The target is a bacterial nuclear transport factor 2 family protein.

Target sequence: MKTTFTAKSVALITLFVFGCTHSTSITESEVIKAINNFFSALDVEKFDRNRVADLVTNDFRIYEMENDFTLEQFFEYVDSQSQGLSATSWELSNYTVSIDEHSAHVHYSNKGEFVMTDDKGNEKTLHIEWLESAYFVQENGVLKLKFLHSDDITKENSTDSE

Starting minibinder sequence: MRLYEEIIRVLERILELAERRNKNDKRYGFLFFRFRSYINRGRAEKASSFADVFEFLFKDDPELQAAIAEYNRLRDERRAERRRRRRR

The structures and effects on binding described here were computed, not measured, and are at best reasonable guesses.

The first variant carried F30L, in the binder's second helix, and predicted affinity was about unchanged. Phe30 had rested against Gln81, Phe114, Leu126 and Ile128 of the target, with a backbone hydrogen bond to Gln81. Leucine lost that bond and the contact with Ile128, but kept the other neighbors and reached the target's Leu85. This largely hydrophobic patch apparently accepted a branched aliphatic side chain about as well as a ring. With no gain, the starting sequence remained the best design so far.

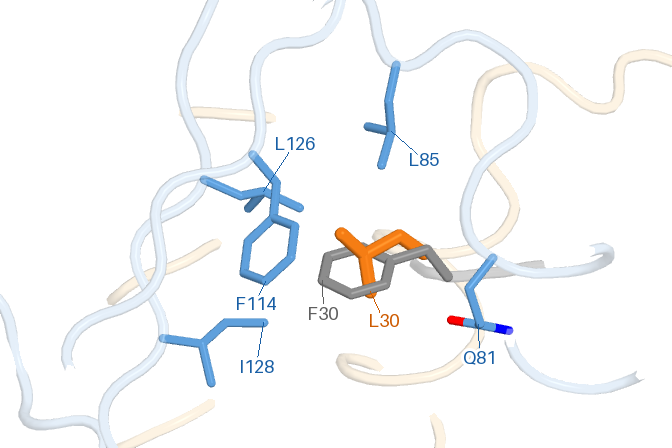
F30L, with the old side chain in gray, the new one in orange, and target residues Gln81, Leu85, Phe114, Leu126 and Ile128 in blue. Each close-up shows one of several predicted models, with close polar atoms joined by dashes; only those that persist from model to model count as bonds in the text.

G29S, one position earlier in the helix, was predicted to be harmless but no help. Gly29 had only grazed the target's Ser80 and Gln81, and serine did no more than graze Ser80. Nearby, the backbone hydrogen bond from binder Phe30 moved from Gln81 to Ser80, and binder Lys26 also bonded to Ser80. The small polar side chain seemed to add little of its own, and it was not kept.

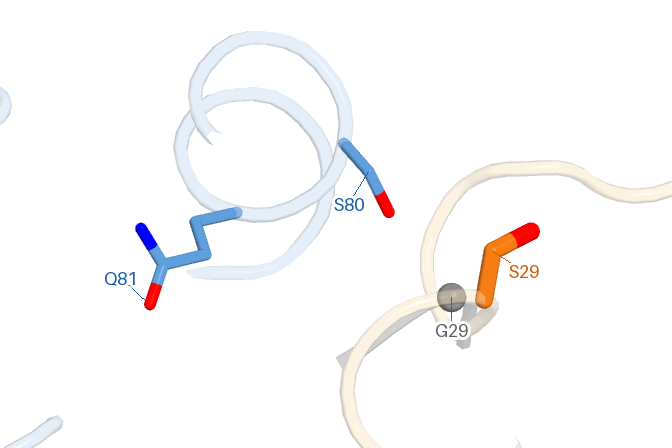
G29S beside Ser80 and Gln81 of the target.

The replacement L31A, also in the second helix, was computed to be unfavorable. Leu31 had leaned on the target's Met116. Alanine still touched that methionine, and binder Val53 now did too, so the pairing of residues alone did not explain the loss. A methyl group buries much less nonpolar surface than a leucine side chain, which may have left Met116 poorly covered. Leu31 stayed.

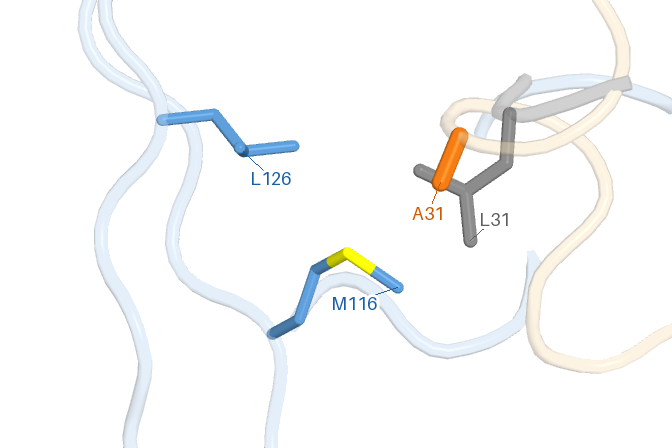
L31A with target residues Met116 and Leu126.

With R27M, in the loop before the second helix, predicted affinity held level. Arg27 had lain against the target's Gly84. Methionine settled against Gln83 instead, while binder Tyr28 took over the contact with Gly84. The arginine had formed no salt bridge in this model, which may be why removing its charge cost nothing. The replacement was not carried forward.

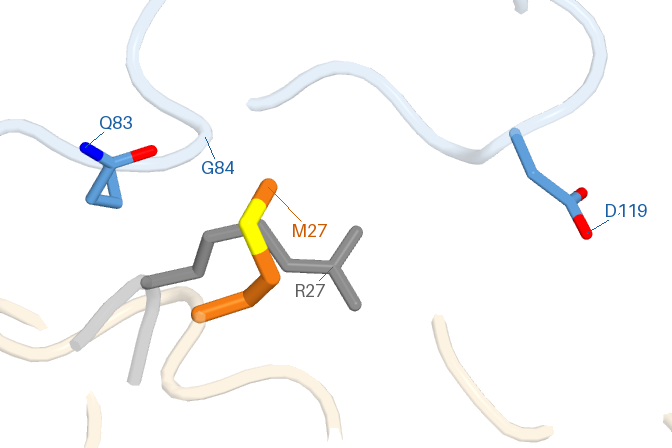
R27M near Gln83, Gly84 and Asp119 of the target.

F56L changed the binder's third helix, and predicted affinity fell sharply. The ring of Phe56 had spread across the target's Asp118, Asn122, Glu123 and Lys124, whereas leucine reached only Lys124. Hydrogen bonds from binder Ser48, Asp52 and Arg79 to the target's Asn157 also disappeared. Polar residues still offer backbone and methylene groups for a flat ring to lie on, and leucine was probably too small and the wrong shape to cover them. Phe56 was retained.

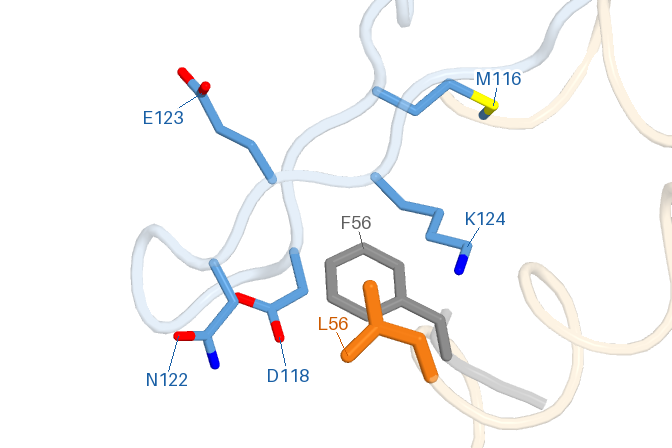
F56L with target residues Met116, Asp118, Asn122, Glu123 and Lys124.

The next variant, R34K in the second helix, had lower predicted affinity. Arg34 had formed salt bridges with the target's Glu64 and Asp152, donated a hydrogen bond to Tyr77, and nestled against Met65 and Ile128. Lysine preserved the salt bridges and none of the rest, and binder Lys46 lost its own salt bridge to Asp152. Positive charge alone therefore seemed insufficient. Arginine's broad, flat guanidinium group can donate hydrogen bonds in several directions while lying against nonpolar neighbors, which lysine's compact amine does less well. The design kept Arg34.

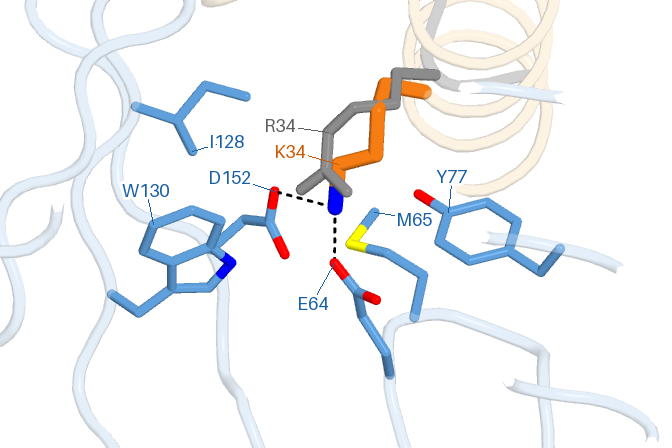
R34K among Glu64, Met65, Tyr77, Ile128, Trp130 and Asp152 of the target.

R79H, in the fourth helix, was computed to be neutral. Arg79 had made a salt bridge with the target's Glu156 and a hydrogen bond to the backbone of Asn157. Histidine hydrogen-bonded to Glu156 and touched Ser158 and Thr159. One set of polar contacts near the end of the target chain appeared to serve as well as another, and the best design so far did not change.

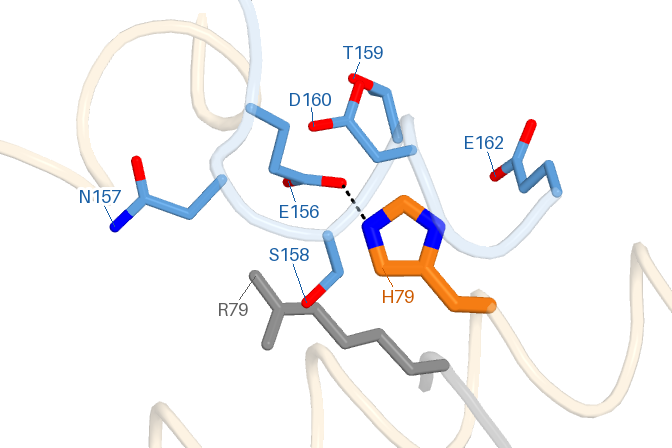
R79H alongside target residues Glu156, Asn157, Ser158, Thr159 and Asp160.

E45Y, at the start of the third helix, left predicted affinity much as it was. Glu45 had met the target's Glu156 through a hydrogen bond between their backbones, and tyrosine made the same bond. Such a bond does not require a particular side chain, and the ring found no partner of its own. The variant was set aside.

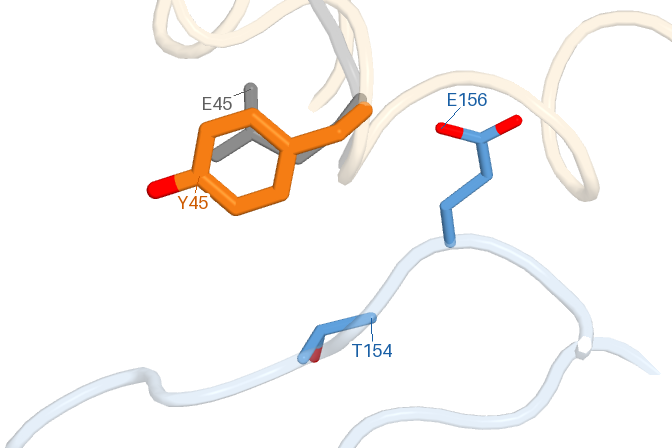
E45Y with Thr154 and Glu156 of the target.

E45R, at the same position, was also predicted to be neither helpful nor harmful. Arginine lost the backbone bond and only brushed the target's Glu156 and Asp160, forming no salt bridge despite their opposite charge. Elsewhere, binder Ser48 and Asp52 let go of the target's Asn157, while binder Lys46 and Ser49 bonded to the backbone at target Glu129 and His127. With acidic, aromatic and basic residues faring alike, this side chain seemed to matter little, and Glu45 remained.

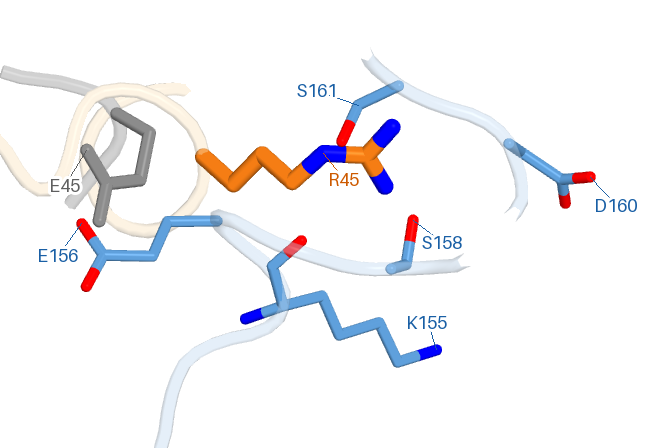
E45R near target residues Lys155, Glu156, Ser158 and Asp160.

For V53M, in the third helix, predicted affinity rose. Val53 had touched only the target's Leu126. Methionine kept that contact and extended to Met116, Lys124 and Thr125. Its long, flexible, nonpolar side chain probably filled space over these target strands that the short valine could not reach. Binder Arg82 lost a salt bridge to the target's Glu156, but the balance was still favorable, and this variant became the best design so far.

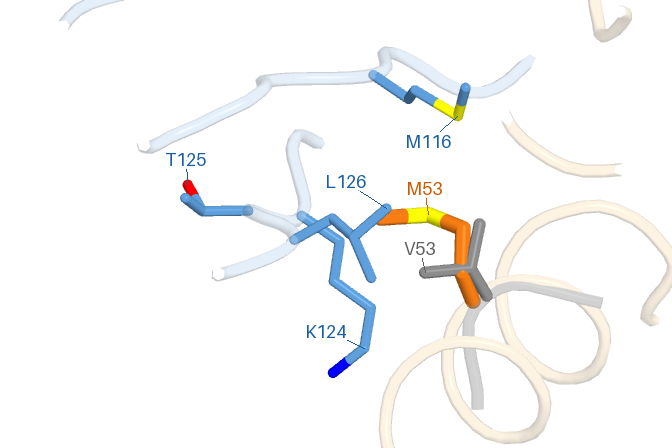
V53M with Met116, Lys124, Thr125 and Leu126 of the target.

F50H, made a helical turn from the new Met53, brought no clear change in predicted affinity. Phe50 had covered the target's Leu126 and Ile128, and the smaller, more polar histidine retained only Leu126. Meanwhile, binder Tyr28 gained contacts with the target's Gln83, Gly84 and Thr117. These may have offset the loss, so the result did not show that the hydrophobic contact was dispensable. Phe50 was kept.

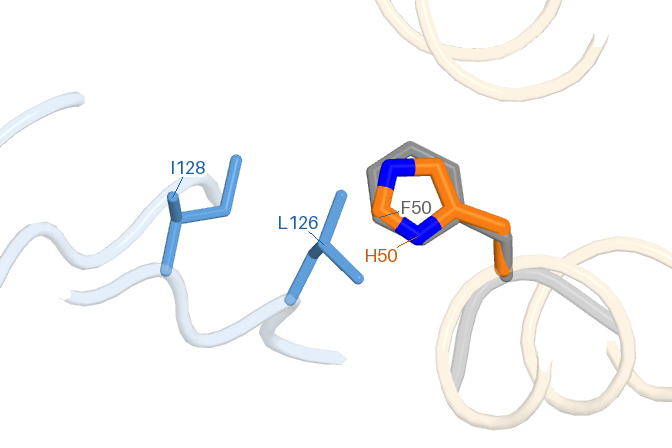
F50H beside target residues Leu126 and Ile128.

The loop replacement Y28F was computed to be roughly neutral against the Met53 design. Tyr28 had rested on the target's Met116, and phenylalanine made only glancing contact there. The two residues differ only by a hydroxyl group, and in this design the tyrosine made no hydrogen bond to the target, so there was presumably little to lose. Tyrosine stayed in place.

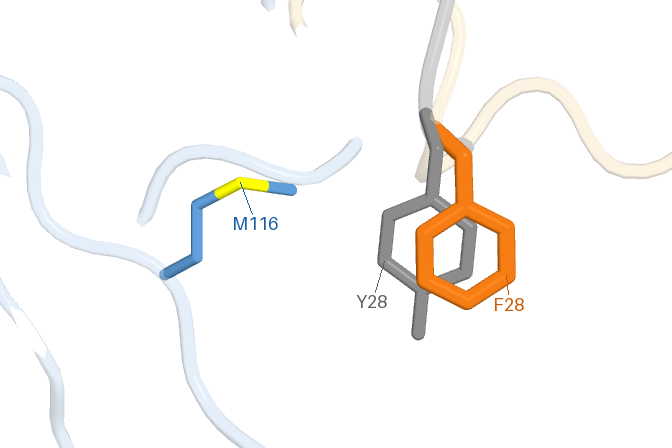
Y28F next to the target's Met116.

K59D, in the loop after the third helix, was predicted to be harmful. Lys59 had formed a salt bridge with the target's Asp118. Aspartate lost it and came only into faint contact with the target's Lys120, while distant hydrogen bonds to Glu156 and Asn157 were lost as well. The same salt bridge had vanished without penalty in the E45Y variant, so placing a negative charge near an acidic stretch of the target may have mattered more than breaking the pair. The replacement was dropped.

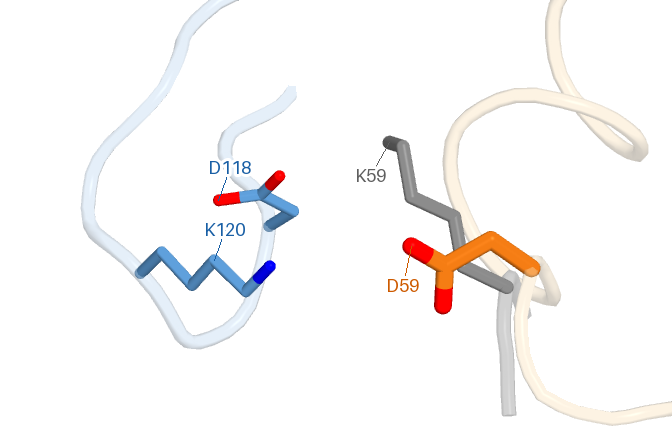
K59D with Asp118 and Lys120 of the target.

With G29P, at the start of the second helix, predicted affinity was higher. Where glycine had hardly met the target, the proline ring lay against Gln81 and Gln83. Binder Tyr28 gained a hydrogen bond to the backbone of target Thr117, binder Leu31 reached Leu126, and binder Arg41 formed a salt bridge with Asp152. Some contacts were lost, including the backbone bond from binder Phe30 to the target's Gln81. Proline is well suited to the first turn of a helix, and it probably both stiffened this segment and supplied nonpolar surface, which serine would not have done. The variant with Pro29 and Met53 became the best design so far.

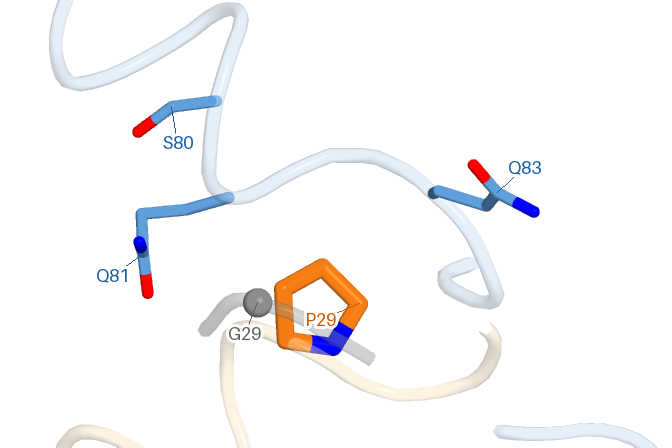
G29P with target residues Ser80, Gln81 and Gln83.

Y28F was then made in the design containing Pro29, and predicted affinity fell. Here Tyr28 had both touched the target's Met116 and hydrogen-bonded to the backbone of Thr117. Phenylalanine contacted Met116 and Gly84 but lost the hydrogen bond. The contrast with the earlier Y28F variant suggested that the hydroxyl mattered once it had a partner, and that a neutral replacement need not stay neutral after a neighbor changes. Tyr28 was retained.

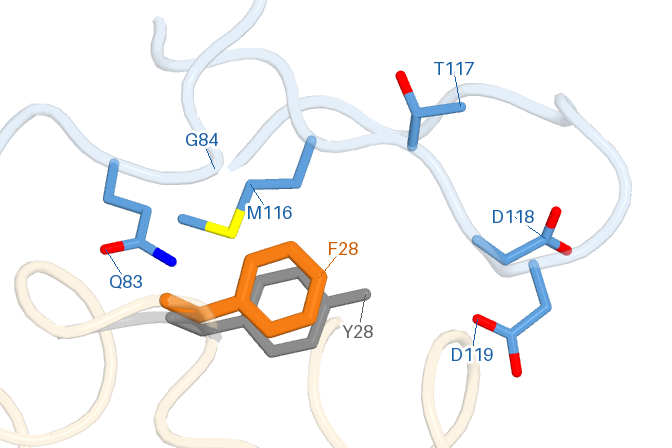
Y28F in the Pro29 design, near Gly84, Met116, Thr117 and Asp118 of the target.

K46Y, in the third helix, was computed to be unfavorable. Lys46 had donated hydrogen bonds to the backbone of the target's Glu129 and Asp152. Tyrosine kept the bond to Asp152 and lay against Asp152, Ile153 and Thr154, but lost Glu129. Binder Arg41 also lost its salt bridge to Asp152, and binder Arg43 its hydrogen bond to that residue's backbone. A slender, positive side chain seemed to suit this acidic site better than a bulky ring, even one that touched more of the target. Lys46 stayed.

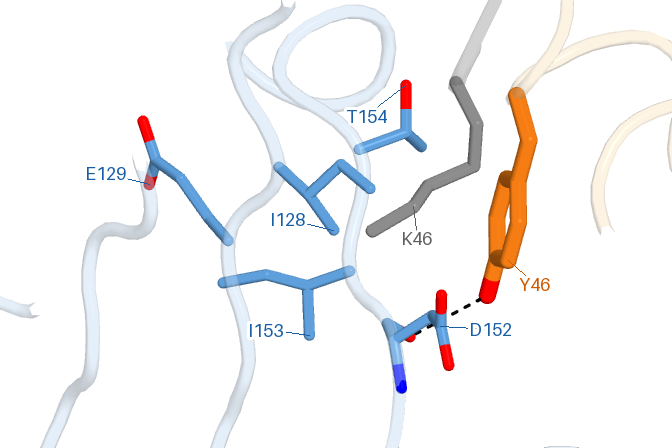
K46Y with target residues Glu129, Asp152, Ile153 and Thr154.

The best design overall carried V53M and G29P. Its predicted affinity was far higher than that of the starting design, and its interface was modelled with confidence.

Final sequence: MRLYEEIIRVLERILELAERRNKNDKRYPFLFFRFRSYINRGRAEKASSFADMFEFLFKDDPELQAAIAEYNRLRDERRAERRRRRRR

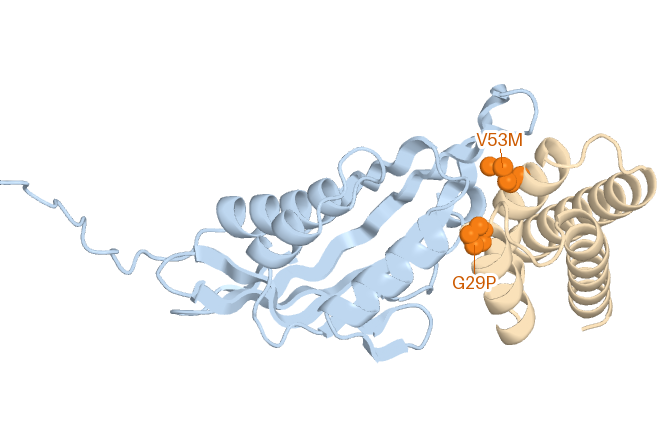
The final complex, with the target in pale blue, the binder in pale orange, and the side chains of Pro29 and Met53 as orange spheres.

Taken together, the predictions favored a binder that covered the target's hydrophobic patch of Phe114, Met116, Leu126 and Ile128 with ample nonpolar side chains. On the binder, that meant phenylalanine or leucine at position 30, leucine at 31 and the long reach of methionine at 53, with Phe50 alongside, although histidine was tolerated there. Flanking this core, they favored a phenylalanine ring at 56 against the target's Asp118 and Asn122 to Lys124, proline at 29 against Gln81 and Gln83, and, with that proline present, tyrosine at 28 to bond to the backbone of Thr117.

The target's acidic surface appeared to call for positive side chains: arginine specifically at binder position 34, by Glu64 and Tyr77, and lysine at 46, by Glu129 and Asp152, with binder Arg41 pairing with Glu66 and Asp152. Binder positions 27, 45 and 79 accepted the replacements tried without predicted gain or loss. The predictions argued against shrinking the side chain at 31 or 56, exchanging Arg34 for lysine, putting a bulky ring at 46, removing the hydroxyl of Tyr28 once it was bonded, and placing an acidic residue at 59, near the target's Asp118.